Student: The target is a BON domain-containing protein from Pseudomonadota: MIKPFQDDESATSIGDLSVENSTSAVVISGSLEVTRDKAGLKRARALKQFADAVVEQLEADGDLPDKVATAKAPVEEVDNPFR

The starting binder is an antibody Fv: VH: QVHLQQSGAELLRPGTSVKMSCKASGYTFTEYLIGWTKQRPGHGLEWIGDINPEDGDTNYNEKFKGKATLTADKSSSTAYMQFSSLTSEDSAIYYCARAKKLPGGYTPFRYWGQGTSVTVSS VL: DIILTQDELSNPVTSGESVSISCRSSKSLYLEFVATRLNWFLQRPGQSPQLLIYLVYLRRSGVSDRFSGSGSGTDFTLEISRVKAEDVGVYYCQQILYLPLTFGGGTKLEIK

Here is the predicted structure of the unmutated complex.
């Protein structure tokens, strides 16, 4: 299981969900079918274990900001007459 | 620590073939795919294809099917690309790079070899 | 095949300025529940491409915070603030969502 936020290159999957690690974010994408059977229970347990790990890392961060600093550029306001 | 070491420069005649190598170290070779990219002066970067060393599964850009053959040797942690029927259009620098394939697509190619220069003289 | 179009910078850039590099995709890279797999690379003269930004806006470890990415759908931008001599090279966008994987044509950054 990847260690959430501890590197920026590890990646794994839970069924058809893709999980990509970063020091600033964990990116989870795709879909996961959880059928009402033993196989679905196994998938649900994997999802819970991963989610618990993410929450644990976030809760352990005593300096959790309101907004993370990322590479995301602000929207450029070109030709804004009201500024 | 992750390192991709490519084979040396090649000077070849038209109509021949070439096999270049990409030796991986610093990680478990079978856990990641190796992709190959062509760069000609003035033509930017073109993805050729990739190989999964675990099972030998390949994906090719249709443009390079029949031209490129990708193989991998688990025991030596080395990926290979062979080009056949060389022409001057094949003169380029060829890079290998490492990524992982997920259900939602590829992870970024984070680690690149130093490139292999191929010159096909007429 | 998805074509990524990058505009040329019309003039060399003055050291210390900010520059924006555009990348336009011939097909939307948005899919519901799928990460937008648009990357930015720098290739310095005589070097291999190096990853700067992935998933539109995530900065690779060790990349300067002067680099930032933005965009969605078909339009993407790499922003470089306080341009330095070490930023000289060719910038490529790449999409890794659809096969075949494709790169933009490149945008050369020069400093006057």
């Amino acid at each position: 299981m990847i260690k959430p936020f501890q590197d920026d290159e590890s990646a794994t999957s839970i069924g058809d969900l893709s999980v990509e690690n970063s020091t600033s974010a964990v990116v989870i994408s795709g879909s996961l079918e959880v059928t009402r059977d033993k196989a679905g229970l196994k998938r649900a347990r994997a999802l819970k274990q991963f989610a618990d790990a993410v929450v644990e890392q976030l809760e352990a961060d005593g300096d959790l900001p309101d907004k993370v600093a990322t590479a995301k550029a602000p929207v450029e306001e070109v030709d804004n007459p009201f500024r | 620590q992750v390192h991709l070491q490519q084979s040396g420069a090649e000077l070849l005649r038209p109509g021949t073939s070439v096999k270049m190598s990409c030796k991986a170290s610093g990680y478990t070779f079978t856990e990641y795919l190796i992709g190959w990219t062509k760069q000609r002066p003035g033509h930017g970067l073109e993805w050729i294809g990739d190989i999964n060393p675990e099972d030998g599964d390949t994906n090719y850009n249709e443009k390079f099917k029949g031209k490129a053959t990708l193989t991998a040797d688990k025991s030596s942690s080395t990926a290979y690309m062979q080009f056949s029927s060389l022409t001057s259009e094949d003169s380029a620098i060829y890079y290998c790079a490492r990524a992982k394939k997920l259900p939602g697509g590829y992870t970024p190619f984070r680690y690149w070899g130093q490139g292999t220069s191929v010159t096909v003289s007429s | 095949d998805i074509i990524l179009t990058q505009d040329e910078l019309s003039n060399p850039v003055t050291s210390g300025e900010s520059v924006s590099i555009s990348c336009r995709s011939s097909k939307s890279l948005y899919l519901e529940f799928v990460a937008t797999r648009l990357n930015w690379f720098l290739q310095r003269p005589g070097q291999s491409p190096q990853l700067l930004i992935y998933l539109v806006y995530l900065r690779r470890s060790g990349v300067s915070d002067r680099f930032s990415g933005s965009g969605s759908g078909t339009d993407f931008t790499l922003e470089i603030s306080r341009v330095k001599a070490e930023d000289v090279g060719v910038y490529y966008c790449q999409q890794i969502l659809y096969l075949p994987l494709t790169f933009g044509g490149g945008t050369k950054l020069e400093i006057k």

Where do they meet?

Tutor: Mostly along target strands spanning A11 to S29, with nearby loops. HC and LC mark the antibody's heavy and light chains, each numbered sequentially. In CDR-H3, HC L102 and P103 lie across the strands, while HC R98, R110 and Y111 engage the target's acidic D8 and E9. LC R37 forms a salt bridge with target E20, and the light chain also reaches target V27, G30 and the loop around A71. All structures are computed, and each substitution's effect is inferred from a model's assessment of the interface rather than measured.

Student: With that as the baseline, what does HC P103->N do?

Tutor: The proline rests against target S13 and D16. Computed binding goes down. Asparagine keeps D16 and hydrogen bonds to the target's G15 backbone, but loses S13. The ring's fit or rigidity probably matters more than the added bond.

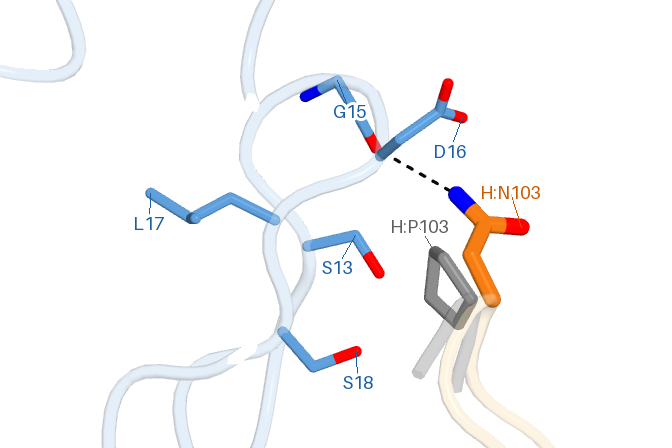
HC P103->N near target S13, G15 and D16, with the old side chain gray, the new one orange and target residues blue. Dashes in these pictures mark polar contacts in a single prediction; only those that persist from model to model count as bonds in the text.

Student: What about LC Y54->W?

Tutor: This framework tyrosine hydrogen bonds to the backbone of target D8. The candidate comes out ahead in the prediction and becomes the baseline. Tryptophan lies against target E20, N21 and S22 instead. Its broader ring plausibly covers enough surface to offset the lost bond and the loss of LC S68 and S70 contacts with target A71 and A73.

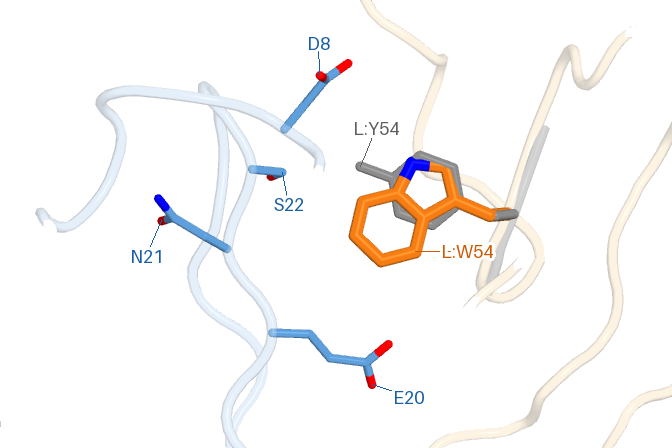
LC Y54->W with target D8, E20, N21 and S22.

Student: How does HC L102->W / LC L55->R fare?

Tutor: HC L102 nestles among target A11, T12, S18 and E20, and LC L55 meets target V27. Computed binding falls sharply, and the model cannot place the antibody reliably. Tryptophan may be too bulky, or arginine unsuited to a hydrophobic contact, but the effects cannot be separated.

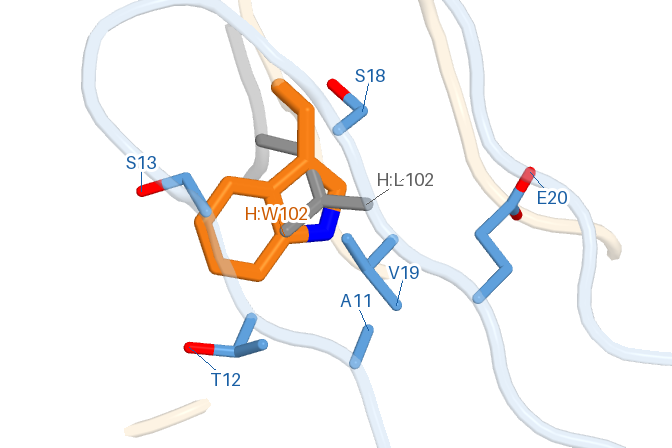
HC L102->W with target A11, T12, S18 and E20.

Student: And HC Y106->L / LC L31->K?

Tutor: Neither original residue touches the target consistently. By the model, this candidate is more likely to bind, so both substitutions join the baseline. The new residues also lack steady contacts, but the pose shifts: LC R59 hydrogen bonds to the target's T70 backbone, and LC S61 to target D8. The benefit looks indirect, and neither substitution can claim it alone.

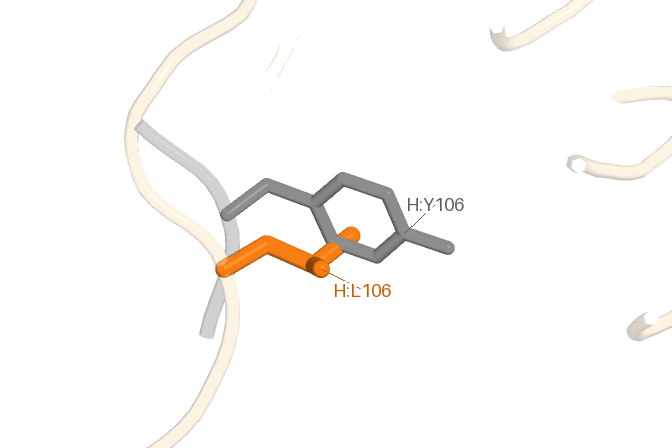
HC Y106->L, with no target residue close enough to draw.

Student: What happens with LC F33->Y / LC Y57->A?

Tutor: LC F33 lies against target G30, bonding backbone to backbone, while LC Y57 has no stable contact in this baseline. The prediction is about level, so the baseline stays. Tyrosine preserves the G30 contacts, as expected for a backbone interaction, and alanine makes no lasting contact. LC R59 loses its bond to target T70.

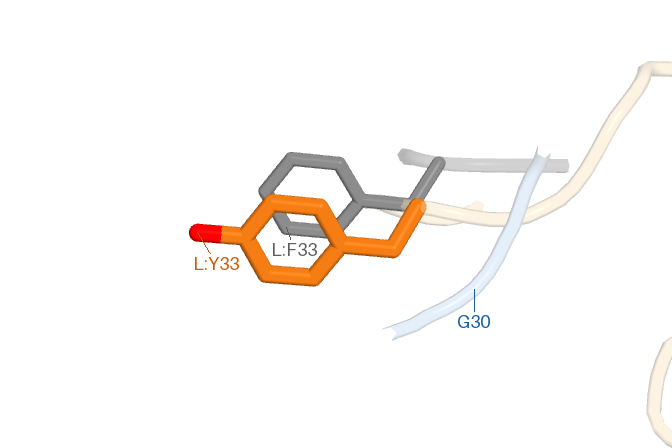
LC F33->Y beside target G30.

Student: What of HC T107->H / LC S61->K?

Tutor: HC T107 grazes target A11 and E20, and LC S61 bonds to target D8 through both backbone and side chain. Computed binding hardly moves, and the pair is set aside. Histidine contacts target E9, A11 and E20, hydrogen bonding to E20 and the E9 backbone. Lysine keeps the backbone bond to D8, but the side-chain bond goes, as does LC R59's bond to target T70. Gains and losses may cancel.

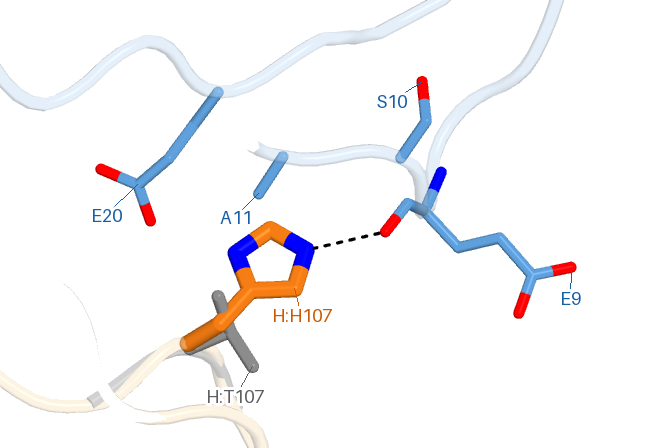
HC T107->H near target E9, A11 and E20.

Student: Does LC V34->I change anything?

Tutor: The valine just brushes target S29. The candidate roughly ties in the prediction, so valine stays. Isoleucine touches S29 just as lightly, suggesting that its extra carbon finds little to cover.

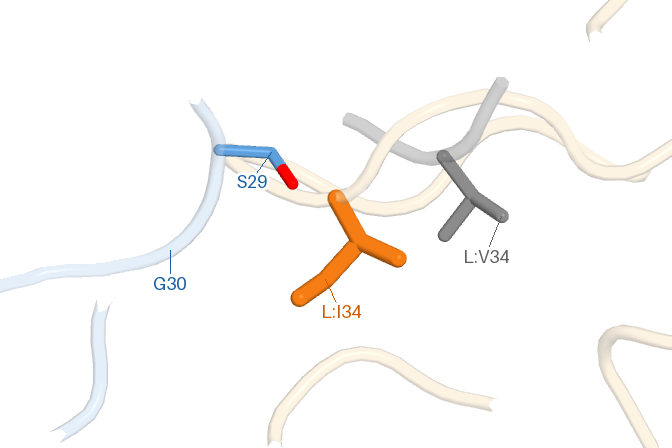
LC V34->I beside target S29 and G30.

Student: And LC V34->P, at that same light contact with target S29?

Tutor: It comes out behind in the prediction. Proline still brushes S29, so contacts do not explain the drop. Its ring restricts the backbone and removes an amide hydrogen, which may not suit this part of CDR-L1.

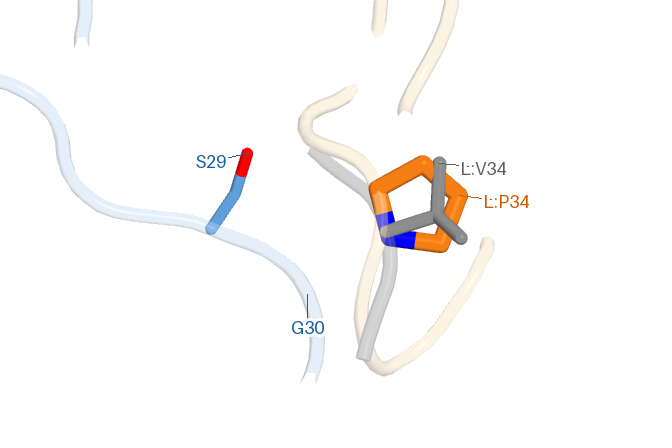
LC V34->P beside target S29 and G30.

Student: How about LC Y30->W / LC F33->T?

Tutor: LC Y30 has no regular partner, and LC F33 pairs with target G30. Computed binding is essentially unchanged, and neither is kept. Tryptophan finds no steady contact, and LC R59's bond to target T70 drops out. Threonine retains the G30 contacts, so an aromatic ring seems unnecessary there.

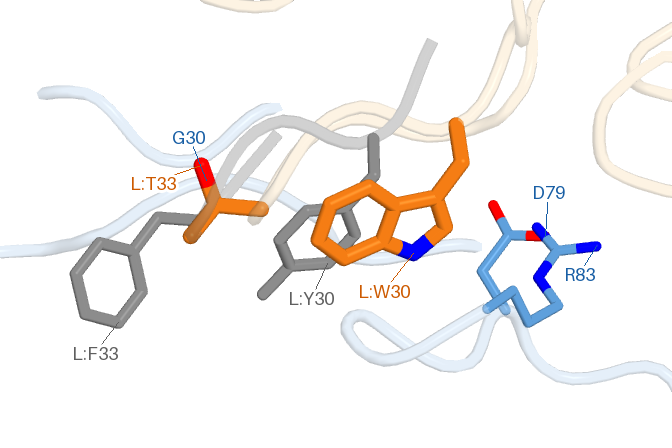
LC Y30->W / LC F33->T with target G30, D79 and R83.

Student: What does HC P108->T / LC Y30->E give?

Tutor: HC P108 skims target E20, while LC Y30 holds no contact. The model rates this candidate less likely to bind. Neither replacement engages the target, and hydrogen bonds from LC R59 to target T70 and LC S61 to target D8 disappear. A looser CDR-H3 or added negative charge against an acidic target could be responsible.

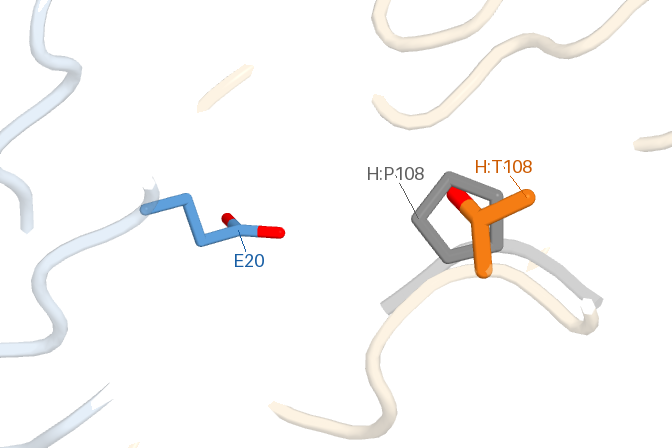
HC P108->T near target E20.

Student: And HC G105->V / LC L101->F?

Tutor: Both positions start without a persistent target contact. Computed binding goes up, making this the baseline. Valine lightly touches target S18, while phenylalanine remains unengaged. HC P103 takes over from HC G104 in bonding its backbone to S18, HC T107 settles against target E20, and the LC A35 backbone bonds to target S29, although LC R59 loses its bond to target T70. Together, the substitutions may seat the loops better on the strands.

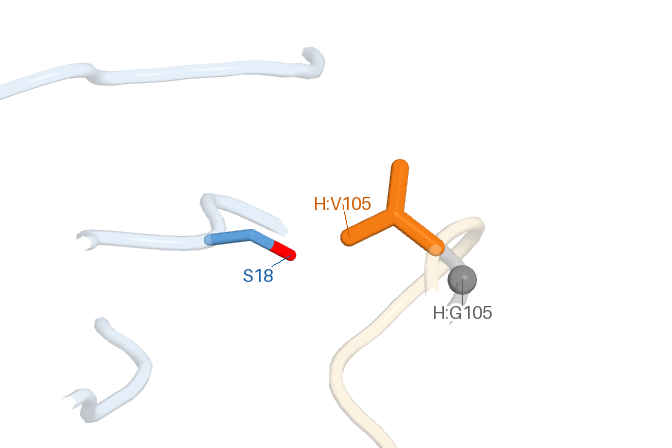
HC G105->V near target S18.

Student: What about the charge reversal LC R59->D?

Tutor: The arginine now only grazes target D8 and T70. Predicted binding stays about the same, and the baseline stands. Aspartate grazes the same residues, while LC S61 loses its side-chain bond to D8. Charge seems to matter little at so marginal a contact.

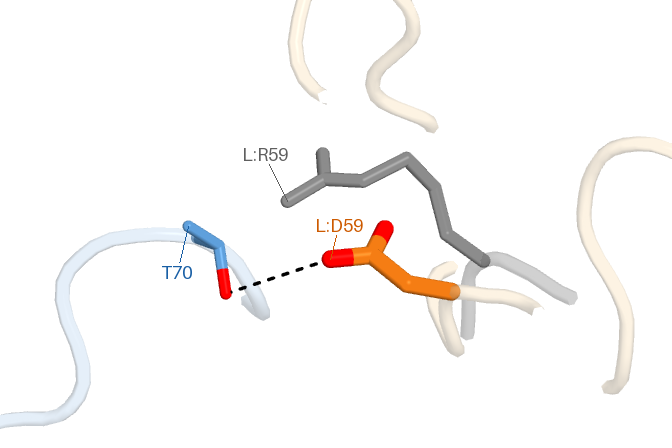
LC R59->D near target T70.

Student: How does HC P108->L / LC V34->F compare?

Tutor: The originals make glancing contacts with target E20 and S29, respectively. This pair falls behind in the prediction. Leucine loses E20, while phenylalanine presses against target S29 and G30. HC T107's packing against E20 and LC A35's bond to S29 both vanish, so the larger side chains may unseat their neighbours.

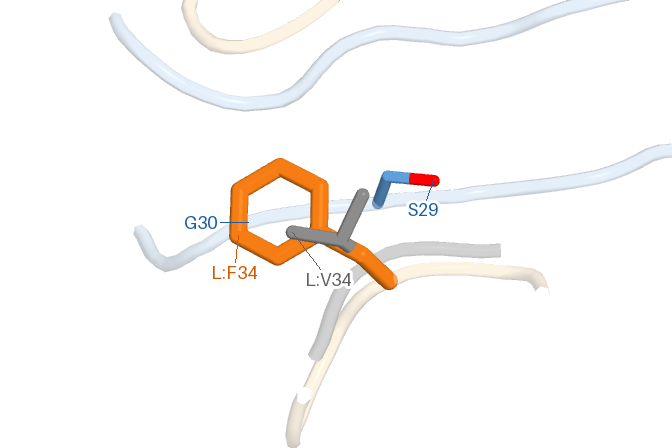
LC V34->F beside target S29 and G30.

Student: What follows from HC L106->V?

Tutor: In this baseline, the leucine just reaches target E20. Computed binding holds steady, and leucine is retained. The shorter valine gives up that touch, which apparently contributes little.

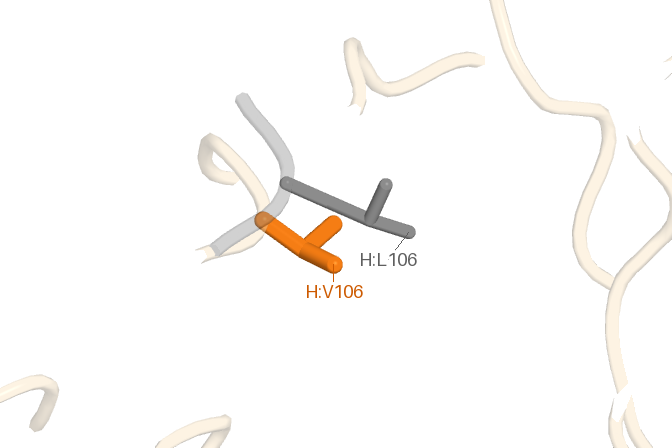
HC L106->V, with no target residue within drawing range.

Student: And HC L102->Y / HC P103->F?

Tutor: HC L102 covers target A11, T12, S18 and E20, while HC P103 meets target S13 and D16 and bonds to S18. By the model, the candidate is far less likely to bind. Tyrosine keeps A11 and T12, adding a bond to the A11 backbone, and phenylalanine keeps only D16. HC K100 loses its own bond to A11, and HC T107 its packing against E20. The aromatic pair is probably too bulky to lie close to the strands.

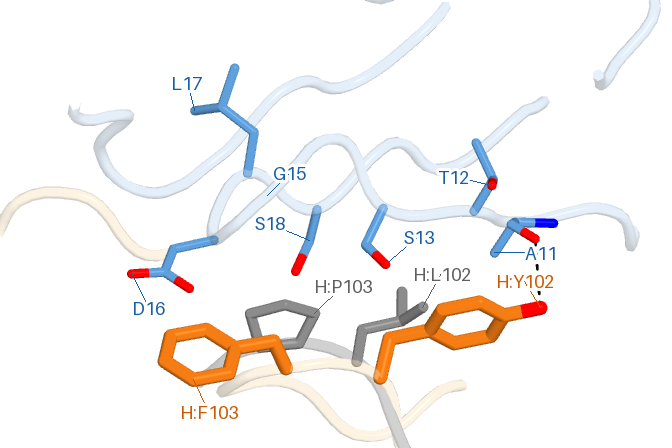
HC L102->Y / HC P103->F with target A11, T12, S13, D16 and S18.

Student: What does LC Y57->N do?

Tutor: The tyrosine currently leans on target K72. The prediction shows no real difference, so tyrosine stays. Asparagine rests against target A71 instead, perhaps an even exchange along that loop.

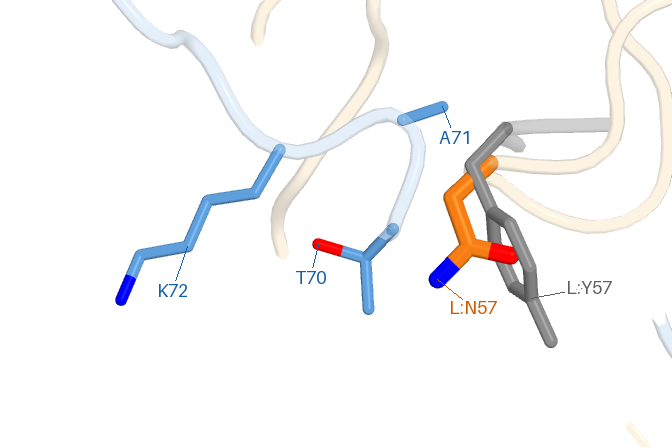
LC Y57->N near target T70, A71 and K72.

Student: How about LC L58->H?

Tutor: The leucine sits loosely beside target S22, S24, A25 and V27. Computed binding drops. Yet histidine and LC W54 both gain packing against V27, LC S61 against target D8, and HC R98 regains a salt bridge with target E9. These contacts do not explain the result, though partly burying a polar ring might carry a cost.

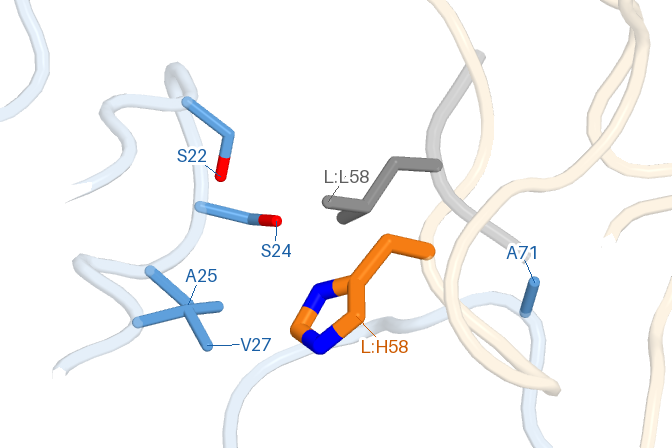
LC L58->H among target S22, S24, A25 and V27.

Student: And HC P108->S / LC F33->L?

Tutor: The proline skims target E20, and the phenylalanine pairs with target G30. The candidate draws level in the prediction and is not adopted. Serine loses the E20 touch, while leucine preserves the G30 contacts. Proline thus seems dispensable at HC 108, so its removal alone is unlikely to explain the earlier drops.

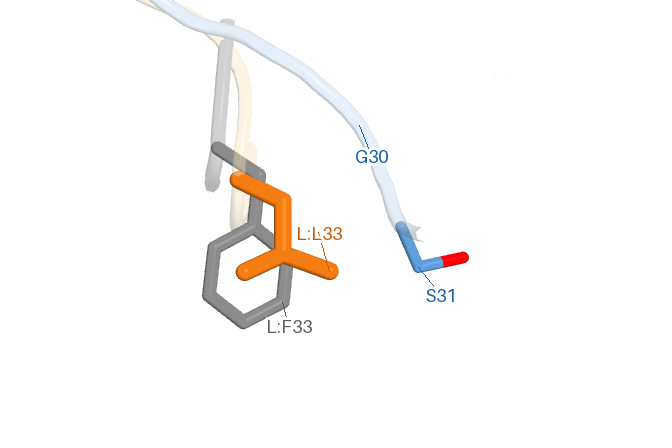
LC F33->L beside target G30 and S31.

Student: Which design is best overall?

Tutor: The one carrying HC G105->V / HC Y106->L / LC L31->K / LC Y54->W / LC L101->F. It comes out far ahead of the start in the prediction, with a confidently modelled interface: VH: QVHLQQSGAELLRPGTSVKMSCKASGYTFTEYLIGWTKQRPGHGLEWIGDINPEDGDTNYNEKFKGKATLTADKSSSTAYMQFSSLTSEDSAIYYCARAKKLPGVLTPFRYWGQGTSVTVSS VL: DIILTQDELSNPVTSGESVSISCRSSKSLYKEFVATRLNWFLQRPGQSPQLLIWLVYLRRSGVSDRFSGSGSGTDFTLEISRVKAEDVGVYYCQQILYLPFTFGGGTKLEIK

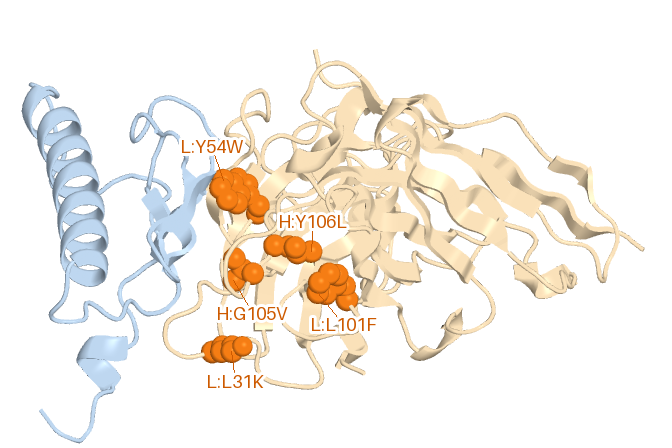
The final complex, with the target pale blue, the binder pale orange and side chains that differ from the start as orange spheres.

Student: What does this target want from a binder?

Tutor: The predictions favor a close fit along its strands: compact, nonpolar HC L102 and P103, a broad ring at LC W54 over target E20 to S22, and hydrophobic LC L55 against target V27. The acidic residues take polar partners, with LC R37 at target E20, and HC R110, HC Y111 and LC S61 around target D8 and E9. HC K100 bonds to the target's A11 backbone, while the backbones of LC 33 and A35 hold target G30 and S29, with varied side chains tolerated at LC 33.

The predictions also favor the retained pairs outside the main contacts, probably for how they seat the loops. They disfavor asparagine at HC 103, proline at LC 34, histidine at LC 58 and, most strongly, the combinations that put large aromatics at HC 102. Added contacts alone do not reliably raise computed binding, so preserving the fit along the strands appears to come first.